The target is the UPF0102 protein ENQ61_04885 from Chloroflexota, and the binder is a nanobody, a single antibody domain that reaches its target mainly through three loops, CDR1, CDR2 and CDR3. Every structure and every binding outcome described here is computed; none has been measured.

Target sequence: MANTKSTKHTPNKHHTGQRGETAAAAYLQANGYTIVGMNWRCKVGEIDIIARAADGLYVFVEVRTRESIDTAFESVTPHKREKMIRAAYAYADIHPDADENWRIDVIAVVLTLDQPIIQHVQDALDW

Starting nanobody sequence: DVQLQASGGGSVQAGGSLRLSCVASQNLSSKYRLGWYRQVPGSQRERVALIGKDFILYAGSVEGRFTISRDNAKNSIYLQMNNLKPEDSAVYYCRARYRRSYWGQGTQVTVSS

The two are predicted to dock like this:
């Protein structure tokens, strides 16, 4: 093992985030969602995953990859929630089919040597 | 179905104030995201202000001049518009959204130079 424990899950924040987003996307597909896009950006923020539920609902997903589920959810600060909301409305402004029917979810991911640990909180703006 | 009735529009000189009101036909729980939008004929509808359970957001063009609020006892939301400018002239619509949207009929705001 070349790396120390302290760099295992974040030796490269970009790489770790990409692995977390890939895991979240696979989780969503396994649970009946269709992936519409990933890493969508605008002036006011970013949406990690844009998905559609089986009933056609647009679901904007924020992926938080951390050492534990608790630290992943704790990382969703009031400021981050505001940015997530701003980004969602920015997407809806230019995609009319999404404007009428969408929600925001958070997926917490813990990368392990085996399978990722995932917890999905639907409609996370109401927590 | 939720029905929304917007009112309070009118004509005012630049620098003036108006207060818009929107009354819902039923109690709107904290799950609803409430907002004001505006539209000039021939343009896309513009988001002005949003209020949810734990957040308030404003368009950059109105921040510091407009204030959105809600009164749950009266099933109402309001938009206090101060220091109005000619570019604020539009039809203003209220919206209530919890997964699906309900829209008010709109109220005209006209700001003269």

Residues are numbered sequentially along each chain, so the nanobody numbers do not follow an antibody numbering scheme.

In the model, the starting nanobody sits across a target helix and the strand and loops beside it. The helix offers a mixed surface: I85 is greasy, Y89 is aromatic, E82 and D93 are acidic, and R86 is basic. Binder residues L50, F55 and L57, all in CDR2, lie against this helix, L50 on Y89, F55 on I85, and L57 across E82, I85 and R86. Framework residue R47 packs on Y89 and pairs with D93, while R45, also framework, pairs with D99. In CDR1, R33 forms salt bridges with target D123 and D126 and packs on L125. In CDR3, R95 holds D99 through a salt bridge and a hydrogen bond to its backbone, R97 packs on W102 and bonds to its backbone, and S101 hydrogen-bonds to E100. One awkward contact stands out: binder R99 lies close to target R103, like charge facing like.

The first mutation is in CDR2. Think of L57M as an upgrade to predicted binding, plain in size. L57 packs on E82, I85 and R86; M57 keeps R86, gives up the other two and reaches Y89. Methionine is longer and more flexible than leucine, which may help it settle along this mixed helix. The gain comes even though R33 loses its packing on L125 and its salt bridge with D126. L57M is carried forward, and this mutant becomes the template.

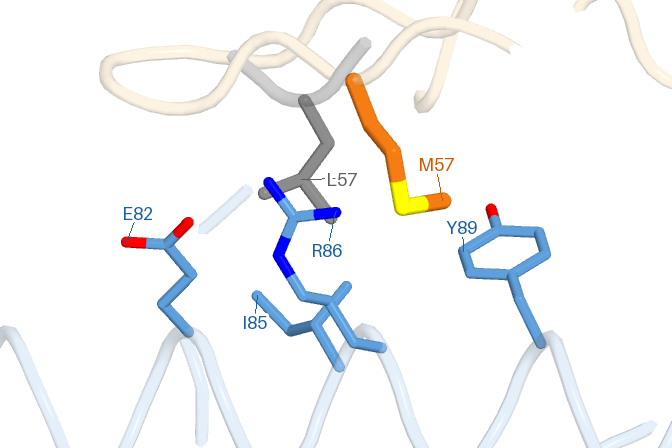
L57M in CDR2, with the old side chain in gray, the new one in orange, and target residues E82, I85, R86 and Y89 in blue. Dashes in these pictures mark polar contacts in a single prediction; a bond that most other predictions lack is treated as absent in the text.

The next mutant combines L50Y in CDR2 with R95K in CDR3. One would expect it, compared with the template, to bind the target far more weakly. In the template, L50 packs on Y89 and R95 grips D99. The model finds no reliable placement for the mutant, so there are no new contacts to read. Lysine keeps the positive charge of arginine but has fewer groups for hydrogen bonding, which may matter at D99; the share owed to each mutation stays unknown. The template is unchanged.

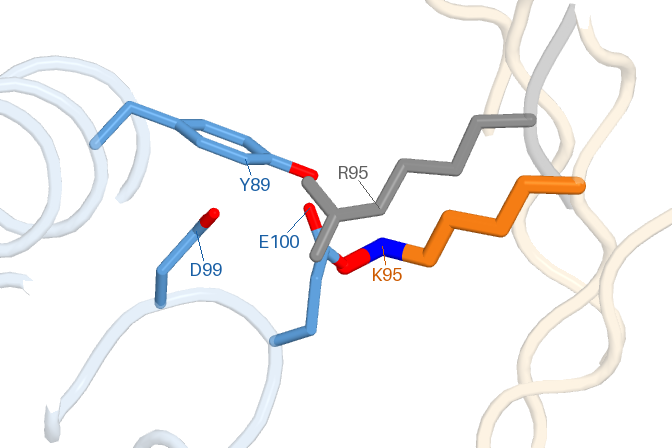
R95K in CDR3, shown with target residues Y89, D99 and E100.

R33K in CDR1 and F55E in CDR2 come together, and they render the binder less potent in the predictions. R33 only grazes Y89 and W102 in the template, and K33 moves to pack on W127. K53 even gains a salt bridge with D126. F55, however, packs on E82, I85 and R86, whereas E55 merely brushes E82 and I85. Swapping an aromatic ring for a charged side chain probably costs greasy contact with I85, though the pair does not prove it. The template stands.

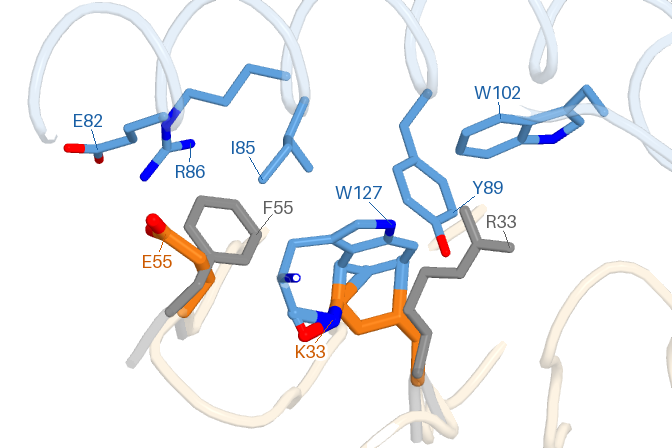
F55E and R33K, shown with target residues E82, I85, R86, Y89, W102 and W127.

Mutant: L50M with S101R; predicted classification: strongly affinity-reducing. L50 packs on Y89, and S101, in CDR3, lies lightly against E100. An arginine beside an acidic residue looks attractive on paper, yet the model cannot settle this mutant on the target. The contacts therefore do not explain the loss, nor do they say which mutation causes it. The template is kept.

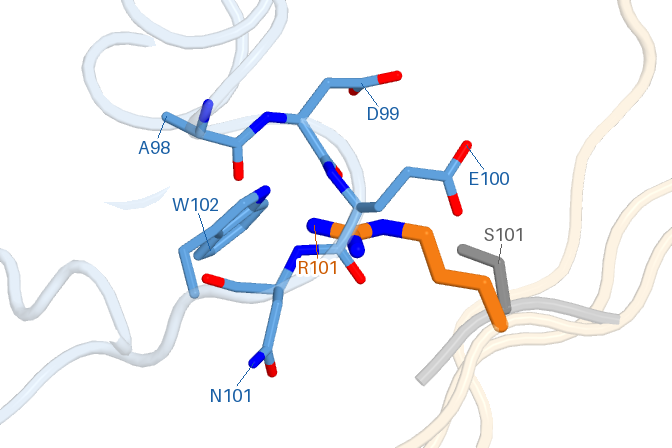
S101R in CDR3, laid onto the earlier pose beside target residues A98, D99, E100, N101 and W102.

Note re K31V, a single mutation in CDR1: it weakens predicted affinity for the target. K31 has no lasting contact in the template, and V31 comes without a dependable pose, so the contacts offer little explanation. One possibility is that the lysine's positive charge helps at a distance, since acidic D126 lies nearby. The template does not change.

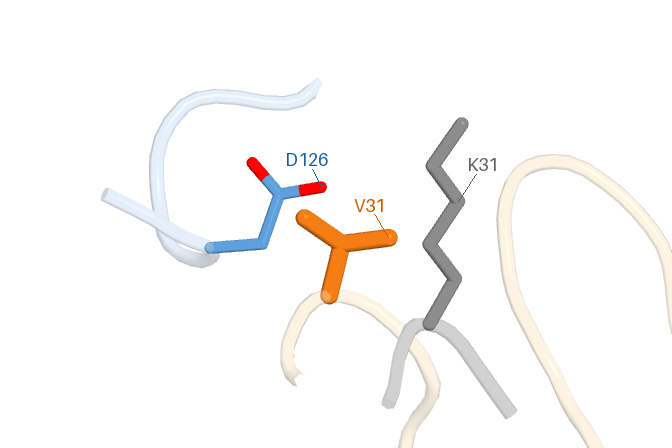
K31V in CDR1, shown with target residue D126.

If you make K53M and F55R in this binder, both in CDR2, predicted binding to the target goes down, and by a large margin. K53 touches D126 only lightly, while F55 packs on E82, I85 and R86. No trustworthy pose emerges for the mutant. As with glutamate at 55, a charged side chain replaces an aromatic one next to I85, a plausible source of trouble, but losing the lysine at 53 may contribute too. The template remains as it was.

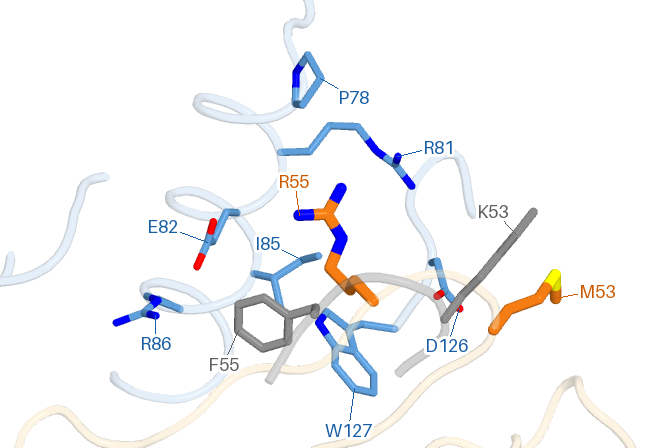
F55R and K53M in CDR2, shown with target residues P78, R81, E82, I85, R86, D126 and W127.

Think of R33H in CDR1 plus Y98N in CDR3 as a large upgrade to predicted binding. R33 grazes Y89 and W102; H33 packs on Y89 and W127 and forms a hydrogen bond with Y89. Histidine is both aromatic and polar, so it can plausibly serve both kinds of contact. Y98 lightly touches D123, and N98 lightly touches W127, a much smaller change on the page. Still, the two arrive together, and this mutant alone cannot divide the credit. Both are carried forward in the new template.

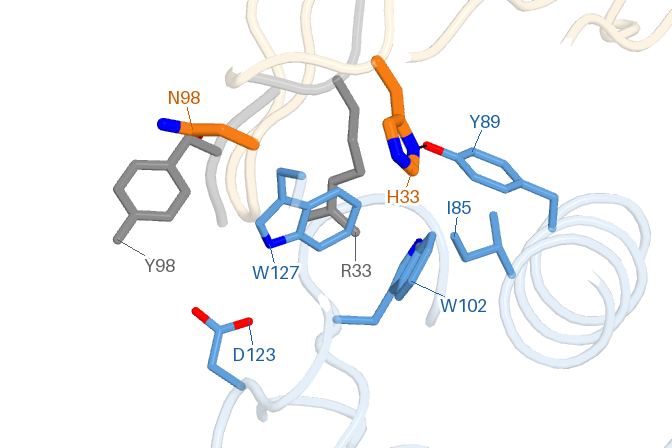
R33H and Y98N, shown with target residues I85, Y89, W102, D123 and W127.

One would expect the R97K mutant, compared with this template, to bind the target more tightly, a plain gain in the predictions. R97, in CDR3, packs on W102 and hydrogen-bonds to its backbone. K97 drops that bond but packs on both W102 and W127. Around it, Q44 gains a hydrogen bond to the backbone of D93, and S101 gains bonds to the backbone of E100. The slimmer lysine may let the neighboring contacts settle better. R97K joins the template.

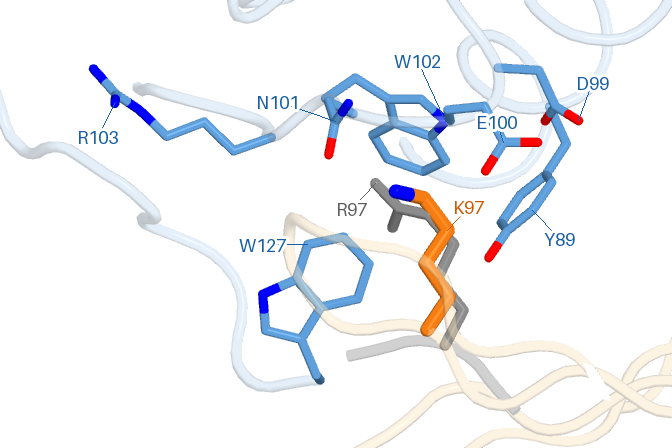
R97K in CDR3, shown with target residues Y89, D99, E100, N101, W102, R103 and W127.

Y32T in CDR1 and L50D in CDR2 together render the binder much less potent by prediction. Y32 only skims W127, and T32 loses even that. D50 still packs on Y89, as L50 does, but R47 no longer packs there and Q44 loses its bond to D93. A negative charge in place of a greasy side chain is a likely burden against the aromatic ring, though Y32T is not excluded as a cause. The template holds.

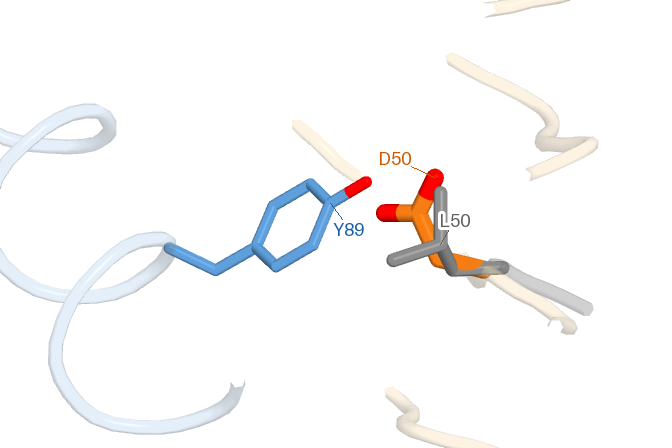
L50D in CDR2, shown with target residue Y89.

Mutant: H33Y; predicted classification: affinity-reducing. H33 packs on I85, Y89 and W127 and hydrogen-bonds to Y89. Y33 keeps the packing on I85 and Y89 but loses both W127 and the hydrogen bond. K97 also leaves W127, although it gains a bond to the backbone of W102. Tyrosine is aromatic and polar as well, so those traits alone do not suffice; the missing contacts are the likelier reason. The template keeps its histidine.

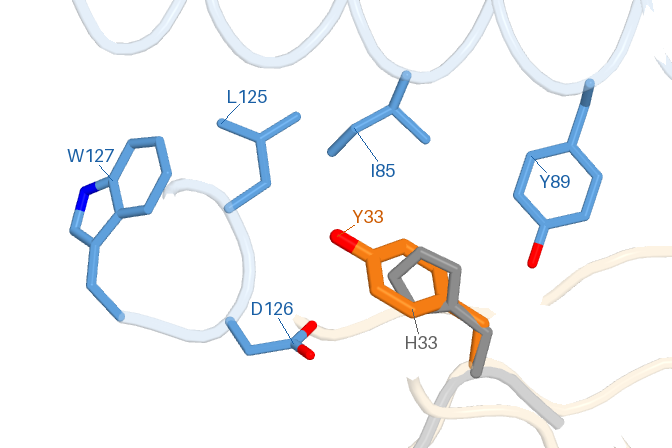
H33Y in CDR1, shown with target residues I85, Y89, L125, D126 and W127.

Note re H33I: it too weakens predicted affinity for the target. I33 packs on I85 and Y89, as H33 does, but has no side-chain group to hydrogen-bond with Y89, and its contact with W127 is gone. K97 and N98 also stop packing on W127. The pattern matches that of tyrosine: greasy contact with the helix survives, while the bond and the tryptophan contact do not. The template stays put.

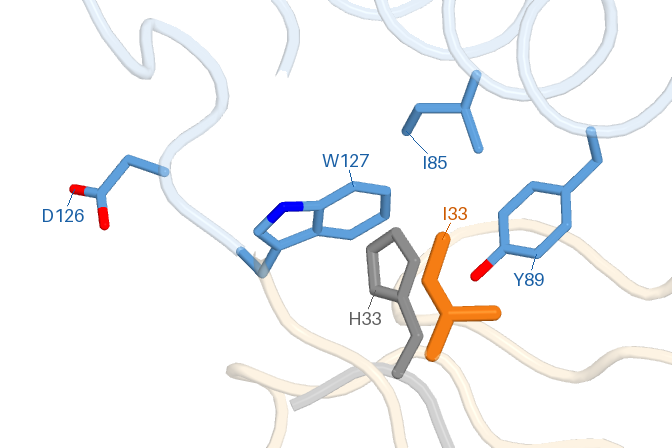
H33I in CDR1, shown with target residues I85, Y89, D126 and W127.

If you make S30T in CDR1 and R100L in CDR3, predicted binding to the target stays about where it is. S30 barely meets W127, and T30 has no lasting contact. R100 lightly touches E100 and N101, while L100 packs on N101. Neither original residue holds much, which probably explains the small effect, although two opposite effects could also cancel. The template is not replaced.

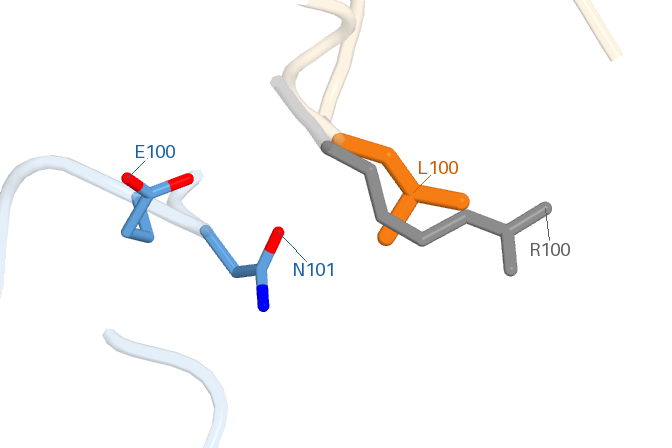
R100L in CDR3, shown with target residues E100 and N101.

Think of F55M in CDR2 with R95G in CDR3 as a large downgrade to predicted binding. M55 packs on I85, as F55 does, and adds R86. R95 loses everything: glycine has no side chain to replace the salt bridge and hydrogen bond at D99. That loss is the more likely cause, but F55M is not cleared by this test. The template is retained.

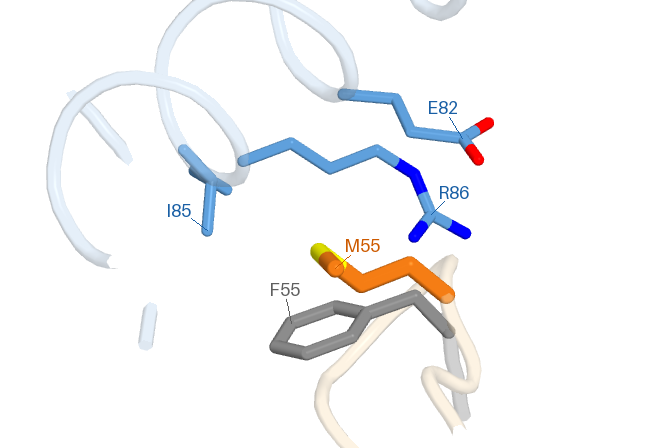
F55M in CDR2, shown with target residues E82, I85 and R86.

One would expect the Y32F mutant, compared with the template, to bind the target about as tightly, again by prediction. Both Y32 and F32, in CDR1, graze W127 and do no more. The two side chains differ by one hydroxyl group, which seems to do little work here. The template carries on with Y32.

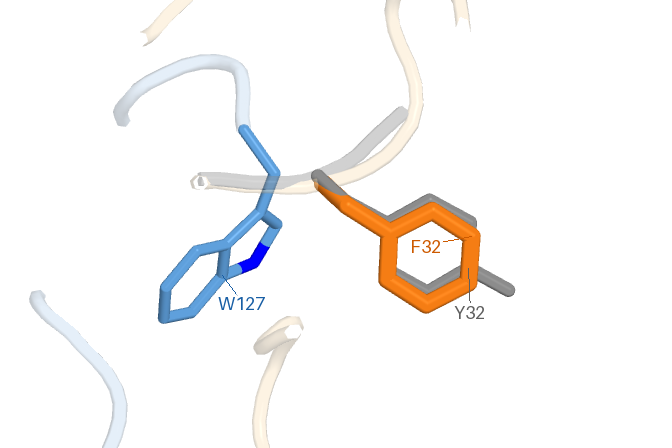
Y32F in CDR1, shown with target residue W127.

M57L and K97R, which restore two earlier residues, together render the binder less potent in the model. L57 packs on R86 just as M57 does. R97 packs on Y89, W102 and W127 and gains a salt bridge and a backbone hydrogen bond at D99, yet Q44 loses its bond to D93 and S101 its bonds to E100. The bulkier arginine may disturb those neighbors, so a richer set of contacts at one residue need not mean a better whole. The template keeps M57 and K97.

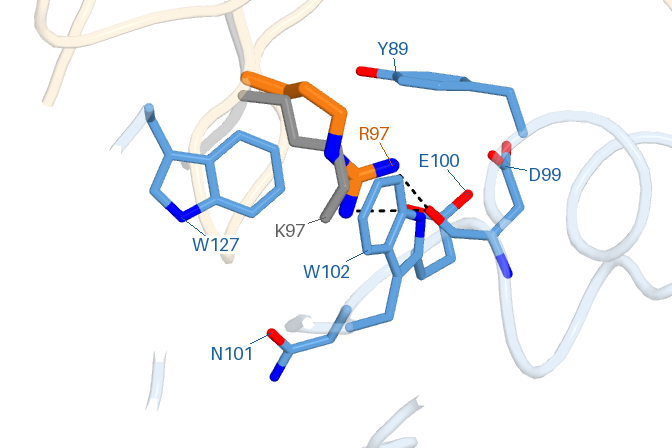
K97R in CDR3, shown with target residues Y89, D99, E100, N101, W102 and W127.

Mutant: S30G with R100P; predicted classification: affinity-neutral, or close to it. G30 grazes W127 much as S30 does, and P100 gives up the faint contact with E100 and N101. Elsewhere, R95 gains a salt bridge with E100, while Q44 loses D93 and K97 loses W127. Such gains and losses may offset one another. The template is unchanged.

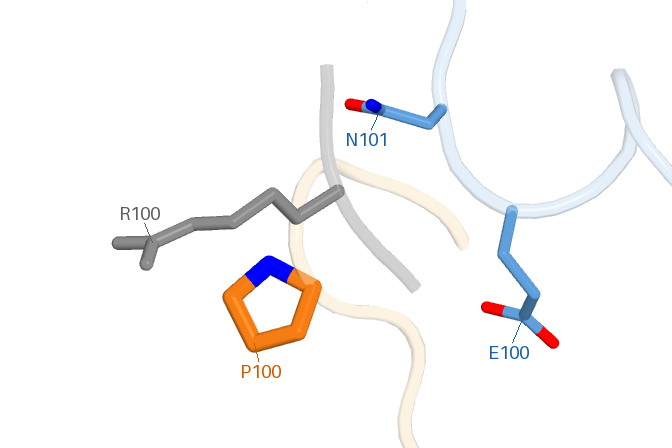
R100P in CDR3, shown with target residues E100 and N101.

The overall best design is therefore the template that carries L57M, R33H, Y98N and R97K, predicted to bind far better than the starting nanobody.

Final nanobody sequence: DVQLQASGGGSVQAGGSLRLSCVASQNLSSKYHLGWYRQVPGSQRERVALIGKDFIMYAGSVEGRFTISRDNAKNSIYLQMNNLKPEDSAVYYCRAKNRRSYWGQGTQVTVSS

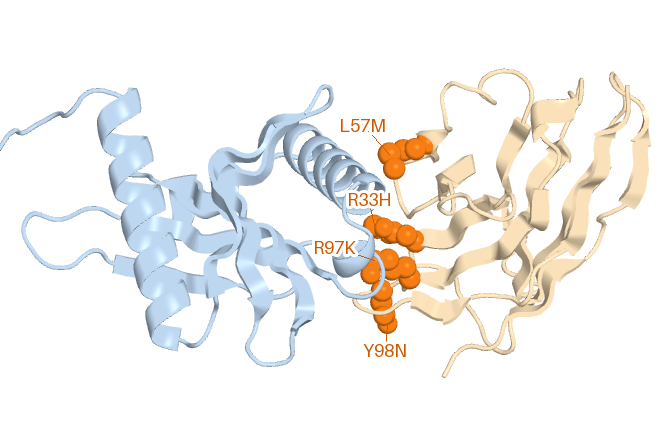
The whole final complex, with the target in pale blue, the binder in pale orange, and the side chains that differ from the start as orange spheres.

What the predictions favor on this target is a binder that covers the helix around I85 and Y89, reaches W102 and W127, and answers the acidic residues with positive charge. Position 33 is the clearest lesson: histidine, which both packs and hydrogen-bonds, does better than tyrosine or isoleucine, each tested alone. At 57, methionine is favored over leucine, and at 97, lysine over arginine; each gain appears in a single mutation, and reversing both together costs affinity in the model. K31 is also worth keeping over valine, though its contacts don't say why.

Other positions call for more caution. R95 appears to anchor D99, and both lysine and glycine there accompany large losses, but always beside a second mutation. The same doubt covers L50, where tyrosine, methionine and aspartate all appear in much weaker mutants, and F55, where charged replacements look unwise and methionine is unresolved. R47, paired with D93, and R99, which pairs with D123 in the final model despite lying near R103, look useful but are never varied. Positions 30, 32 and 100 seem tolerant, with Y32F the only clean test among them. The changes to avoid are charge in place of the greasy contacts on the helix, loss of the arginine at D99, and an added contact that unsettles its neighbors.